# Mutating a minibinder against an AMOP domain-containing protein

The target was an AMOP domain-containing protein: MSCKSEFLKKYMHKVVNDLPSCPCAYPTEVAYSTAEIYDRIKQKNFRWKDASGPKEKLEIYKPTARYCIRSMLSLESTTLAAQHCCYDDNMQLITRGKGAGTPNLISIEFSAELHYKVDILPWIICKGDWSRYNEARPPNNGQKCTENPSDEDYYKQFQEAREY

The starting binder had 85 residues: MKISELEEFIELFAEFIMNVEYSDDLEIFKDFLEESLPIIKRIKSEDAQEIIDKLEDALENDFEDFSEMIDLIPSIAKILKEERQ

This is the structural model for those sequences.
Amino acid sequence: MSCKSEFLKKYMHKVVNDLPSCPCAYPTEVAYSTAEIYDRIKQKNFRWKDASGPKEKLEIYKPTARYCIRSMLSLESTTLAAQHCCYDDNMQLITRGKGAGTPNLISIEFSAELHYKVDILPWIICKGDWSRYNEARPPNNGQKCTENPSDEDYYKQFQEAREY
Amino acid sequence: MKISELEEFIELFAEFIMNVEYSDDLEIFKDFLEESLPIIKRIKSEDAQEIIDKLEDALENDFEDFSEMIDLIPSIAKILKEERQ
């Protein structure tokens, strides 16, 4: 039983082109409201919402992340997807590995139930194999933030995932 | 309350995604497209008719490649999203 498909990889690459790039540092404004951030690459503003609360279960789904954000839907969106970005204790973007944010095929703002079926259930079925999950839902580093974690820590995480 | 065409399509899409996670099979994709067609046919617009024509042609001619048909999914979602408004 495969934890990912060639179709999903191809489909996600088309969908993510319309999503904003993750900010390199956690935008602290989201801790108490939403944040509107200009995306220089997409040349427009995107609105972000905190995704760090206990219902997110970061200790399970993003085990090295302390904070996360999701991009919000708008009427002008060409997709139902949402960008998802996660940050370490130093509020720096996690660009790879088990704590990195991964784009959602279906935004929770559209439907929590469909988001669960499409984005969460595959994680559970794959027994939390983040390396295979991330191949189809690649973490964003379009802003070219400093790679995080370091190469040494990343390769250790990667080797551990492949043993499962 | 009536479920919108967009919601019906996304439910089919979610089921398709779950199935393709277990078997990367072109027939699963064809079945998804075939099941989506009646939903799209309820939209009365020229953009929807263009998509309907492409789908019917592809299904009749037994396409062998995902690539061209994958682009239809965002187009379908866009049209259904616009009609939901």

## The site

In the starting model, binder helices 1 and 4 lay against a largely hydrophobic surface. One target helix presented Phe7 and Tyr11, flanked by Lys10 and Lys14. Target loops supplied Leu80 and Phe110, and another helix added Leu114 and Val118. The loop after binder helix 1 reached the target's N-terminus.

All structures and binding outcomes described here were predicted by computation, not measured. Each variant was built from and compared with the best design so far, called the reference.

## Met18Val

Met18, in binder helix 1, only grazed target Lys117 and Leu121. Judged against the starting design, Met18Val conferred improved predicted binding. Valine kept just a light contact with Lys117, so the contacts did not explain the gain. This variant became the reference.

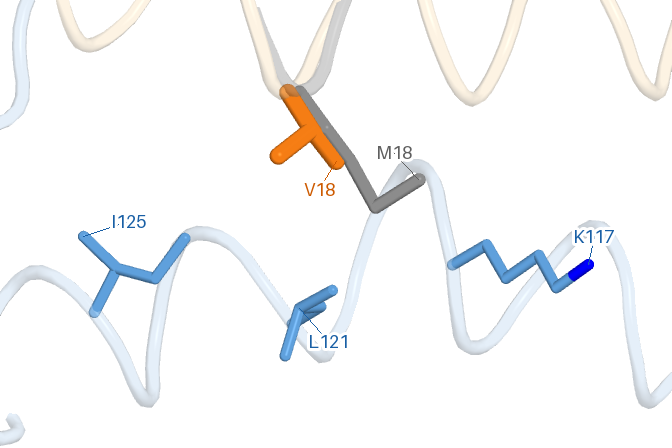
Met18Val near target Lys117, Leu121 and Ile125, with the old side chain gray, the new one orange and target residues blue. Throughout, dashed lines are the polar contacts of just the one model drawn; some don't hold up in repeat predictions, and the text doesn't count them.

## Tyr22Trp and Phe29Gln

Tyr22, in the binder loop, rested on target Met1, while Phe29 in helix 2 lay against target Phe7. When Tyr22Trp and Phe29Gln were applied, predicted binding went down sharply. No reliable bound arrangement emerged. Losing an aromatic partner for Phe7 may have hurt, but so may the bulk of tryptophan.

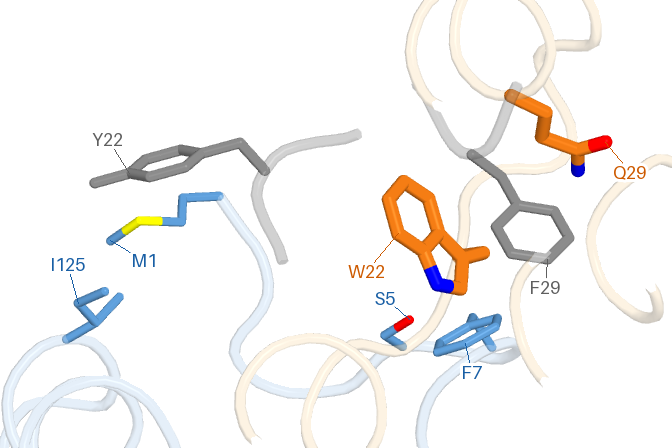
Tyr22Trp and Phe29Gln, overlaid on the reference pose, with target Met1, Ser5, Phe7 and Ile125.

## Val18Leu and Tyr22Glu

Binder Val18 brushed target Lys117, and Tyr22 contacted target Met1. Together, Val18Leu and Tyr22Glu greatly lowered predicted affinity. The binder could not be placed with confidence, leaving no contacts from which to judge either mutation.

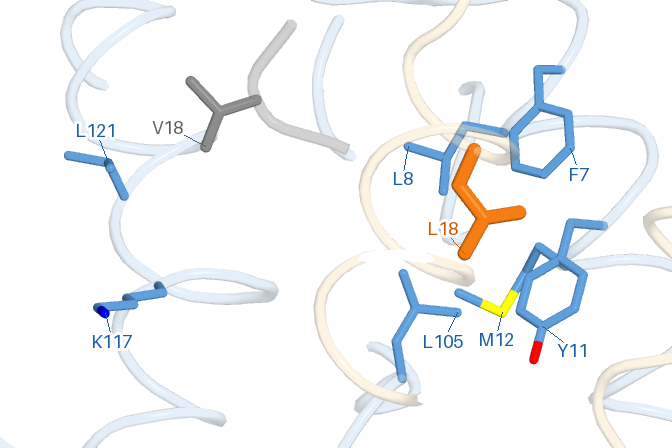
Val18Leu, overlaid on the reference pose, with target residues including Leu8, Lys117 and Leu121.

## Leu6Lys and Pro74Val

Leu6 in binder helix 1 packed against target Phe110, and Pro74 in helix 4 lightly touched target Tyr11 and Thr78. Against the reference, Leu6Lys with Pro74Val conferred much weaker predicted binding. The bound geometry was uncertain. Placing a charge beside Phe110 was a plausible cause, although valine's effect could not be separated from it.

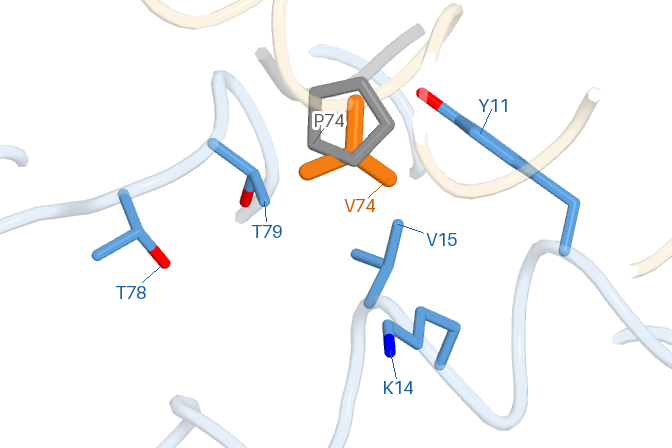
Pro74Val with target Tyr11, Lys14, Val15, Thr78 and Thr79.

## Glu11Gln and Tyr22Gln

Glu11 in binder helix 1 skimmed target Leu114, while Tyr22 sat against target Met1. With both changed to glutamine, predicted binding went down. The model offered no dependable placement, so the cause remained open.

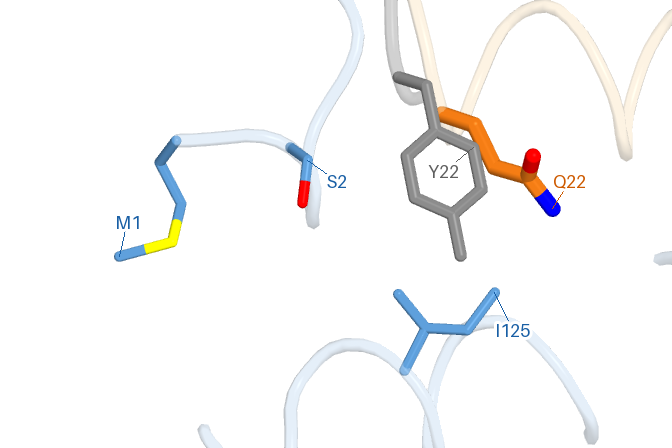
Tyr22Gln with target Met1, Ser2 and Ile125.

## Ser75Asn

Ser75 in binder helix 4 had no consistent target contact. Ser75Asn left predicted affinity about unchanged. Asparagine found no steady partner either, which probably explained why this polar exchange mattered little. The mutation was not carried forward.

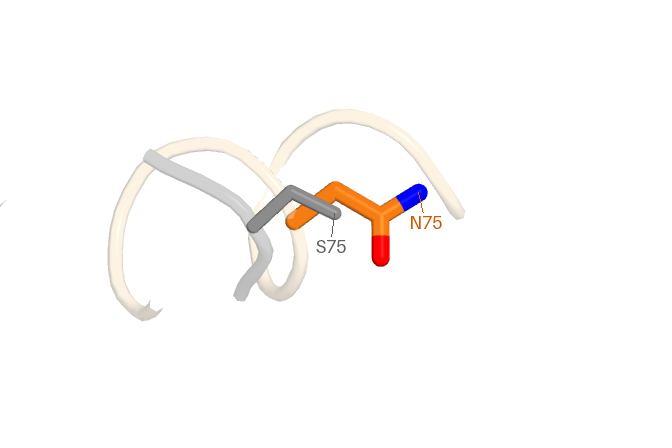
Ser75Asn, with no target residue near enough to draw.

## Ala77Leu and Lys81Ile

In binder helix 4, Ala77 made no lasting target contact, and Lys81 hydrogen-bonded to the backbone of target Ser74. Relative to the reference, Ala77Leu with Lys81Ile conferred improved predicted binding.

Leu77 lightly touched target Tyr11 and Thr78, and Ile81 settled against target Thr79 and Leu80. Elsewhere, binder Ser67 gained a hydrogen bond to target Lys10, and binder Pro74 packed against Tyr11. Added nonpolar burial probably outweighed the lost backbone hydrogen bond, though neither mutation could be credited alone. Both joined Val18 in the new reference.

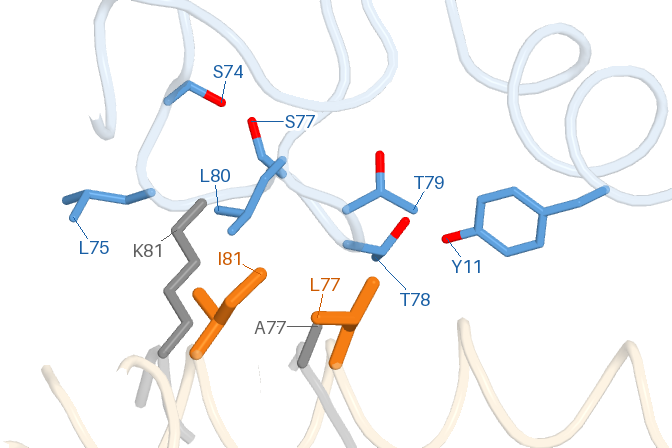
Ala77Leu and Lys81Ile with target residues including Tyr11, Ser74, Thr78, Thr79 and Leu80.

## Phe13Gln

Phe13 in binder helix 1 lay against target Tyr11 and Leu105. When Phe13Gln was applied, predicted binding fell steeply. No convincing complex was modelled. This single mutation isolated the position's importance: a polar amide probably could not replace a ring buried against aromatic and aliphatic neighbours.

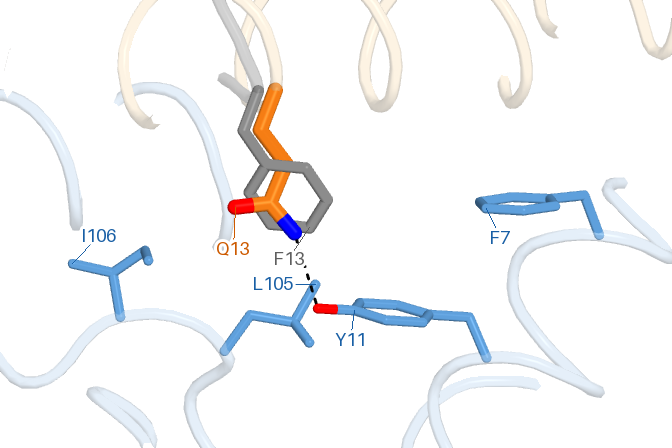
Phe13Gln with target Phe7, Tyr11, Leu105 and Ile106.

## Tyr22Glu and Arg84Glu

Binder Tyr22 leaned on target Met1, and Arg84 in helix 4 grazed target Phe110. Changing both to glutamate lowered predicted affinity. Glu22 only brushed target Met1 and Ser2, Glu84 had no stable partner, and binder Ile81 lost its packing against target Leu80. Looser contact in both regions may have caused the decline.

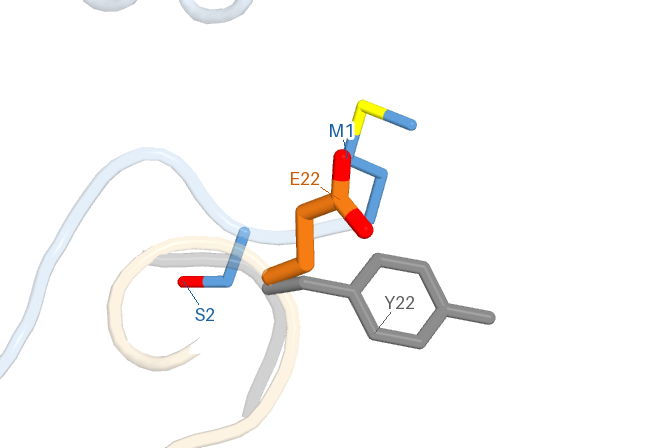
Tyr22Glu with target Met1 and Ser2.

## Glu21Lys and Tyr22His

In the binder loop, Glu21 contacted target Pro122 and formed a salt bridge with target Arg137, while Tyr22 met target Met1. Compared with the reference, Glu21Lys with Tyr22His conferred diminished predicted binding.

Lys21 made only glancing contact with target Met1 and Ser2, as did His22 with target Glu6. Binder Asp24 lost its hold on target Ser5 and Glu6, including a backbone hydrogen bond. Beyond removing the salt bridge, the pair appeared to have shifted the loop.

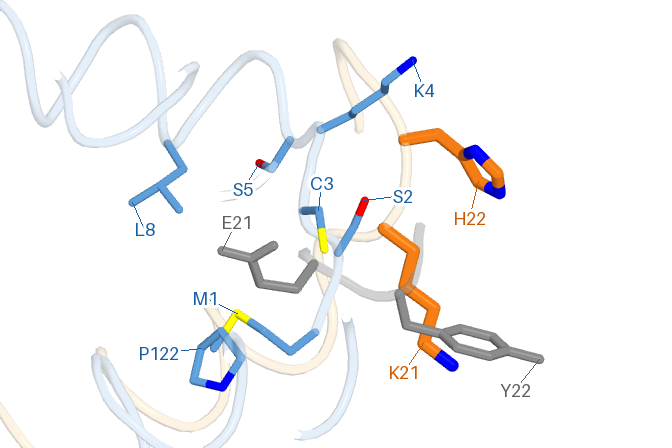
Glu21Lys and Tyr22His with target residues including Met1, Ser2, Ser5 and Pro122.

## Ser67Trp and Lys78Tyr

In binder helix 4, Ser67 hydrogen-bonded to target Lys10, and Lys78 skimmed target Thr78. With Ser67Trp and Lys78Tyr in place, predicted binding dropped sharply.

Both rings nevertheless found partners: Trp67 against target Phe7 and Lys10, and Tyr78 against Thr78. The lost hydrogen bond or crowding near Phe7 may have contributed, but the contacts did not account for so large a loss.

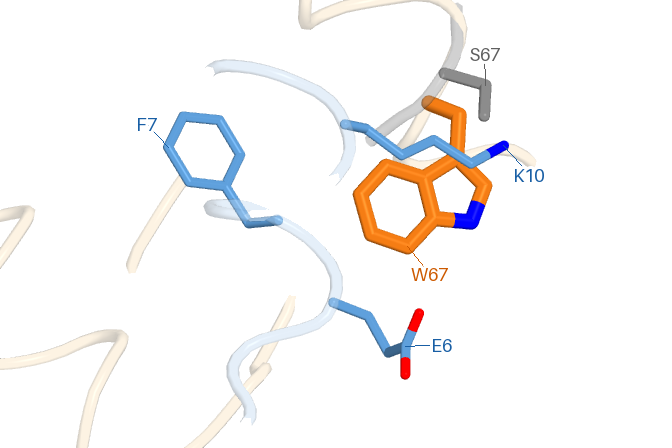
Ser67Trp with target Glu6, Phe7 and Lys10.

## Ala14Gly

Ala14 in binder helix 1 lightly touched target Leu114 and Val118. Ala14Gly lowered predicted affinity. Glycine grazed target Lys117 and Val118, and binder Glu15 gained a salt bridge to Lys117. Losing a methyl group and alanine's strong helix preference probably outweighed that gain.

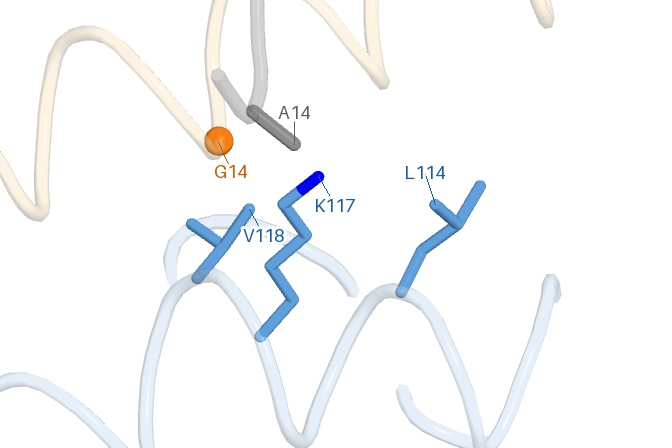
Ala14Gly with target Leu114, Lys117 and Val118.

## Glu7Tyr and Phe13Leu

In binder helix 1, Glu7 brushed target Phe110, while Phe13 packed against target Tyr11 and Leu105. Judged against the reference, Glu7Tyr with Phe13Leu conferred greatly diminished predicted binding.

Tyr7 lay against Phe110, but Leu13 scarcely reached Tyr11. Binder Ile17 lost its packing with target Phe7, although binder Glu21 gained contact with target Leu8. Taken with Phe13Gln, this suggested that position 13 needed a ring's size and shape as well as hydrophobicity, though Tyr7 may have shared the blame.

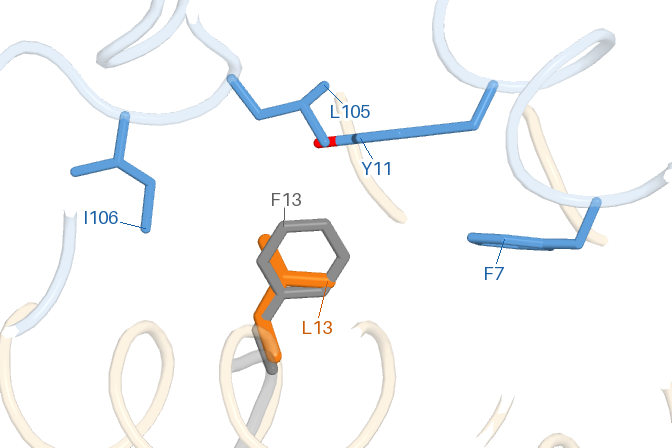
Phe13Leu with target Phe7, Tyr11, Leu105 and Ile106.

## Tyr22Glu and Pro74Tyr

Binder Tyr22 rested on target Met1, and Pro74 in helix 4 on target Tyr11. When Tyr22Glu and Pro74Tyr were applied, predicted binding went up.

Tyr74 stretched across target Lys14, Val15, Asp18 and Thr79, hydrogen-bonding to Asp18 and Thr78. Glu22 made a backbone hydrogen bond to target Ser2, lay against target Lys4 and formed a salt bridge with target Arg132. Binder Glu15, Ile17 and Val18 gained contacts with target Lys117, Leu8 and Met1, respectively, while binder Val20, Glu21 and Ser67 lost theirs with target Phe7, Arg137 and Lys10.

Tyrosine seemed suited to this partly polar patch, offering both a ring and a hydroxyl, and replacing proline may have steadied the helix. Glu22 had earlier appeared only in poorer variants, which pointed toward Tyr74, but neither was tested alone. Both entered the reference.

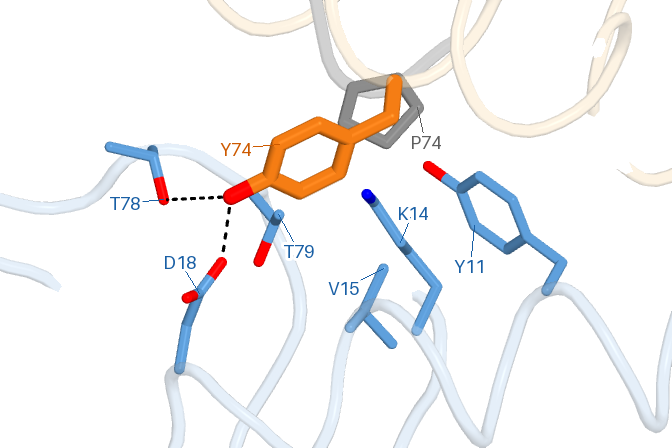
Pro74Tyr with target Tyr11, Lys14, Val15, Asp18, Thr78 and Thr79.

## Glu34Lys and Phe66Pro

Glu34 in binder helix 2 had no regular target contact, whereas Phe66 in helix 4 pressed against target Phe7. Glu34Lys with Phe66Pro greatly lowered predicted affinity.

Neither new residue engaged the target. Binder Glu21 and Ser67 recovered earlier contacts, but Ile17, Asp24 and Tyr74 lost interactions with target Leu8, Phe7 and Thr79, respectively. Removing a ring beside Phe7 was the likelier cause, although the charge reversal could not be excluded.

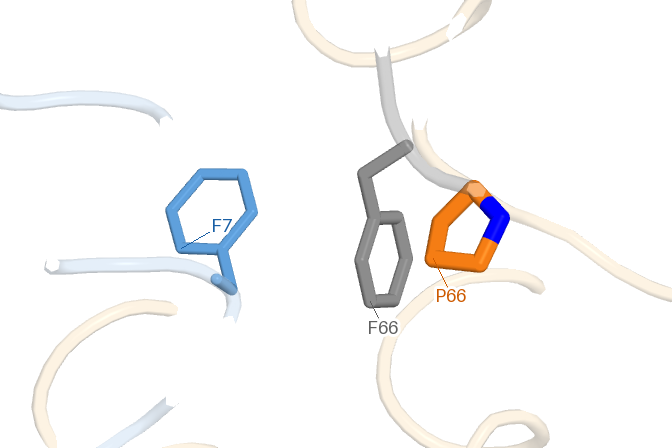
Phe66Pro with target Phe7.

## Ala14Gly and Phe66Pro

Binder Ala14 grazed target Leu114 and Val118, and Phe66 lay against target Phe7. Against the reference, Ala14Gly with Phe66Pro conferred much weaker predicted binding.

Gly14 made only light contacts, and Pro66 again had no steady partner. Binder Glu21 regained target Pro122, but Val18 lost its packing with target Met1, and Asp24 its hydrogen bond to the Phe7 backbone. Ala14Gly alone had cost less on an earlier reference, which further implicated Phe66Pro.

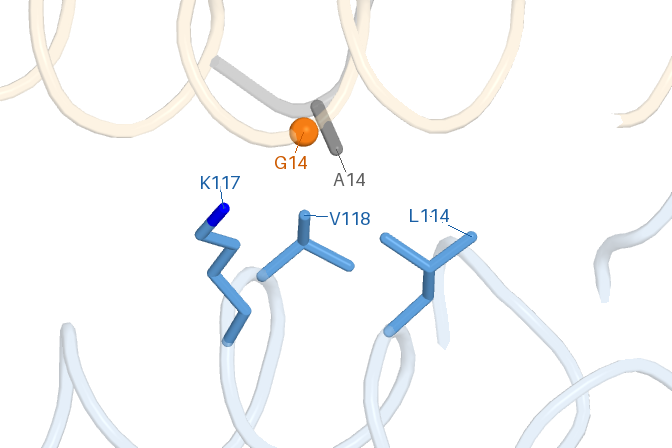
Ala14Gly with target Leu114, Lys117 and Val118.

## The final design

The best design carried Met18Val, Tyr22Glu, Pro74Tyr, Ala77Leu and Lys81Ile. Its predicted binding was far better than the starting design's, and its interface was modelled with confidence.

Its sequence was: MKISELEEFIELFAEFIVNVEESDDLEIFKDFLEESLPIIKRIKSEDAQEIIDKLEDALENDFEDFSEMIDLIYSILKILIEERQ

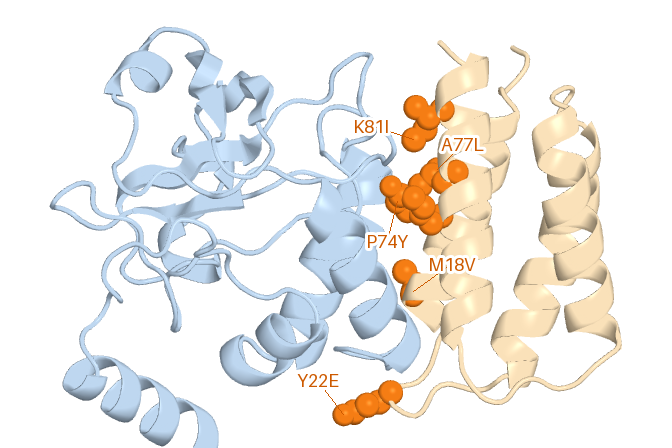
The final complex, with the target pale blue, the binder pale orange and side chains that differ from the start as orange spheres.

## What the predictions favored

The predictions favored a hydrophobic centre around target Phe7 and Tyr11, built from binder Phe13, Phe16, Ile17, Phe29, Phe66 and Ile70. The case for an aromatic side chain was strongest at position 13, and rested on paired mutations at 29 and 66. Binder Leu6 and Ile10 extended this nonpolar surface to target Phe110.

Around that centre, the preferred binder had alanine at 14, valine at 18, and aliphatic residues at 77 and 81 against the target loop from Thr78 to Leu80. Tyrosine at 74 combined packing with hydrogen bonding, and glutamate at 22 was favored only in its company. Acidic binder residues 15, 22, 65 and 71 met the target's surrounding positive charges.

The predictions argued against glutamine at binder position 13 and glycine at 14. Paired mutations also cautioned against leucine at 13, lysine at 6 or 21, proline at 66, and bulky rings at 67 and 78 together, where extra contact came with weaker predicted binding.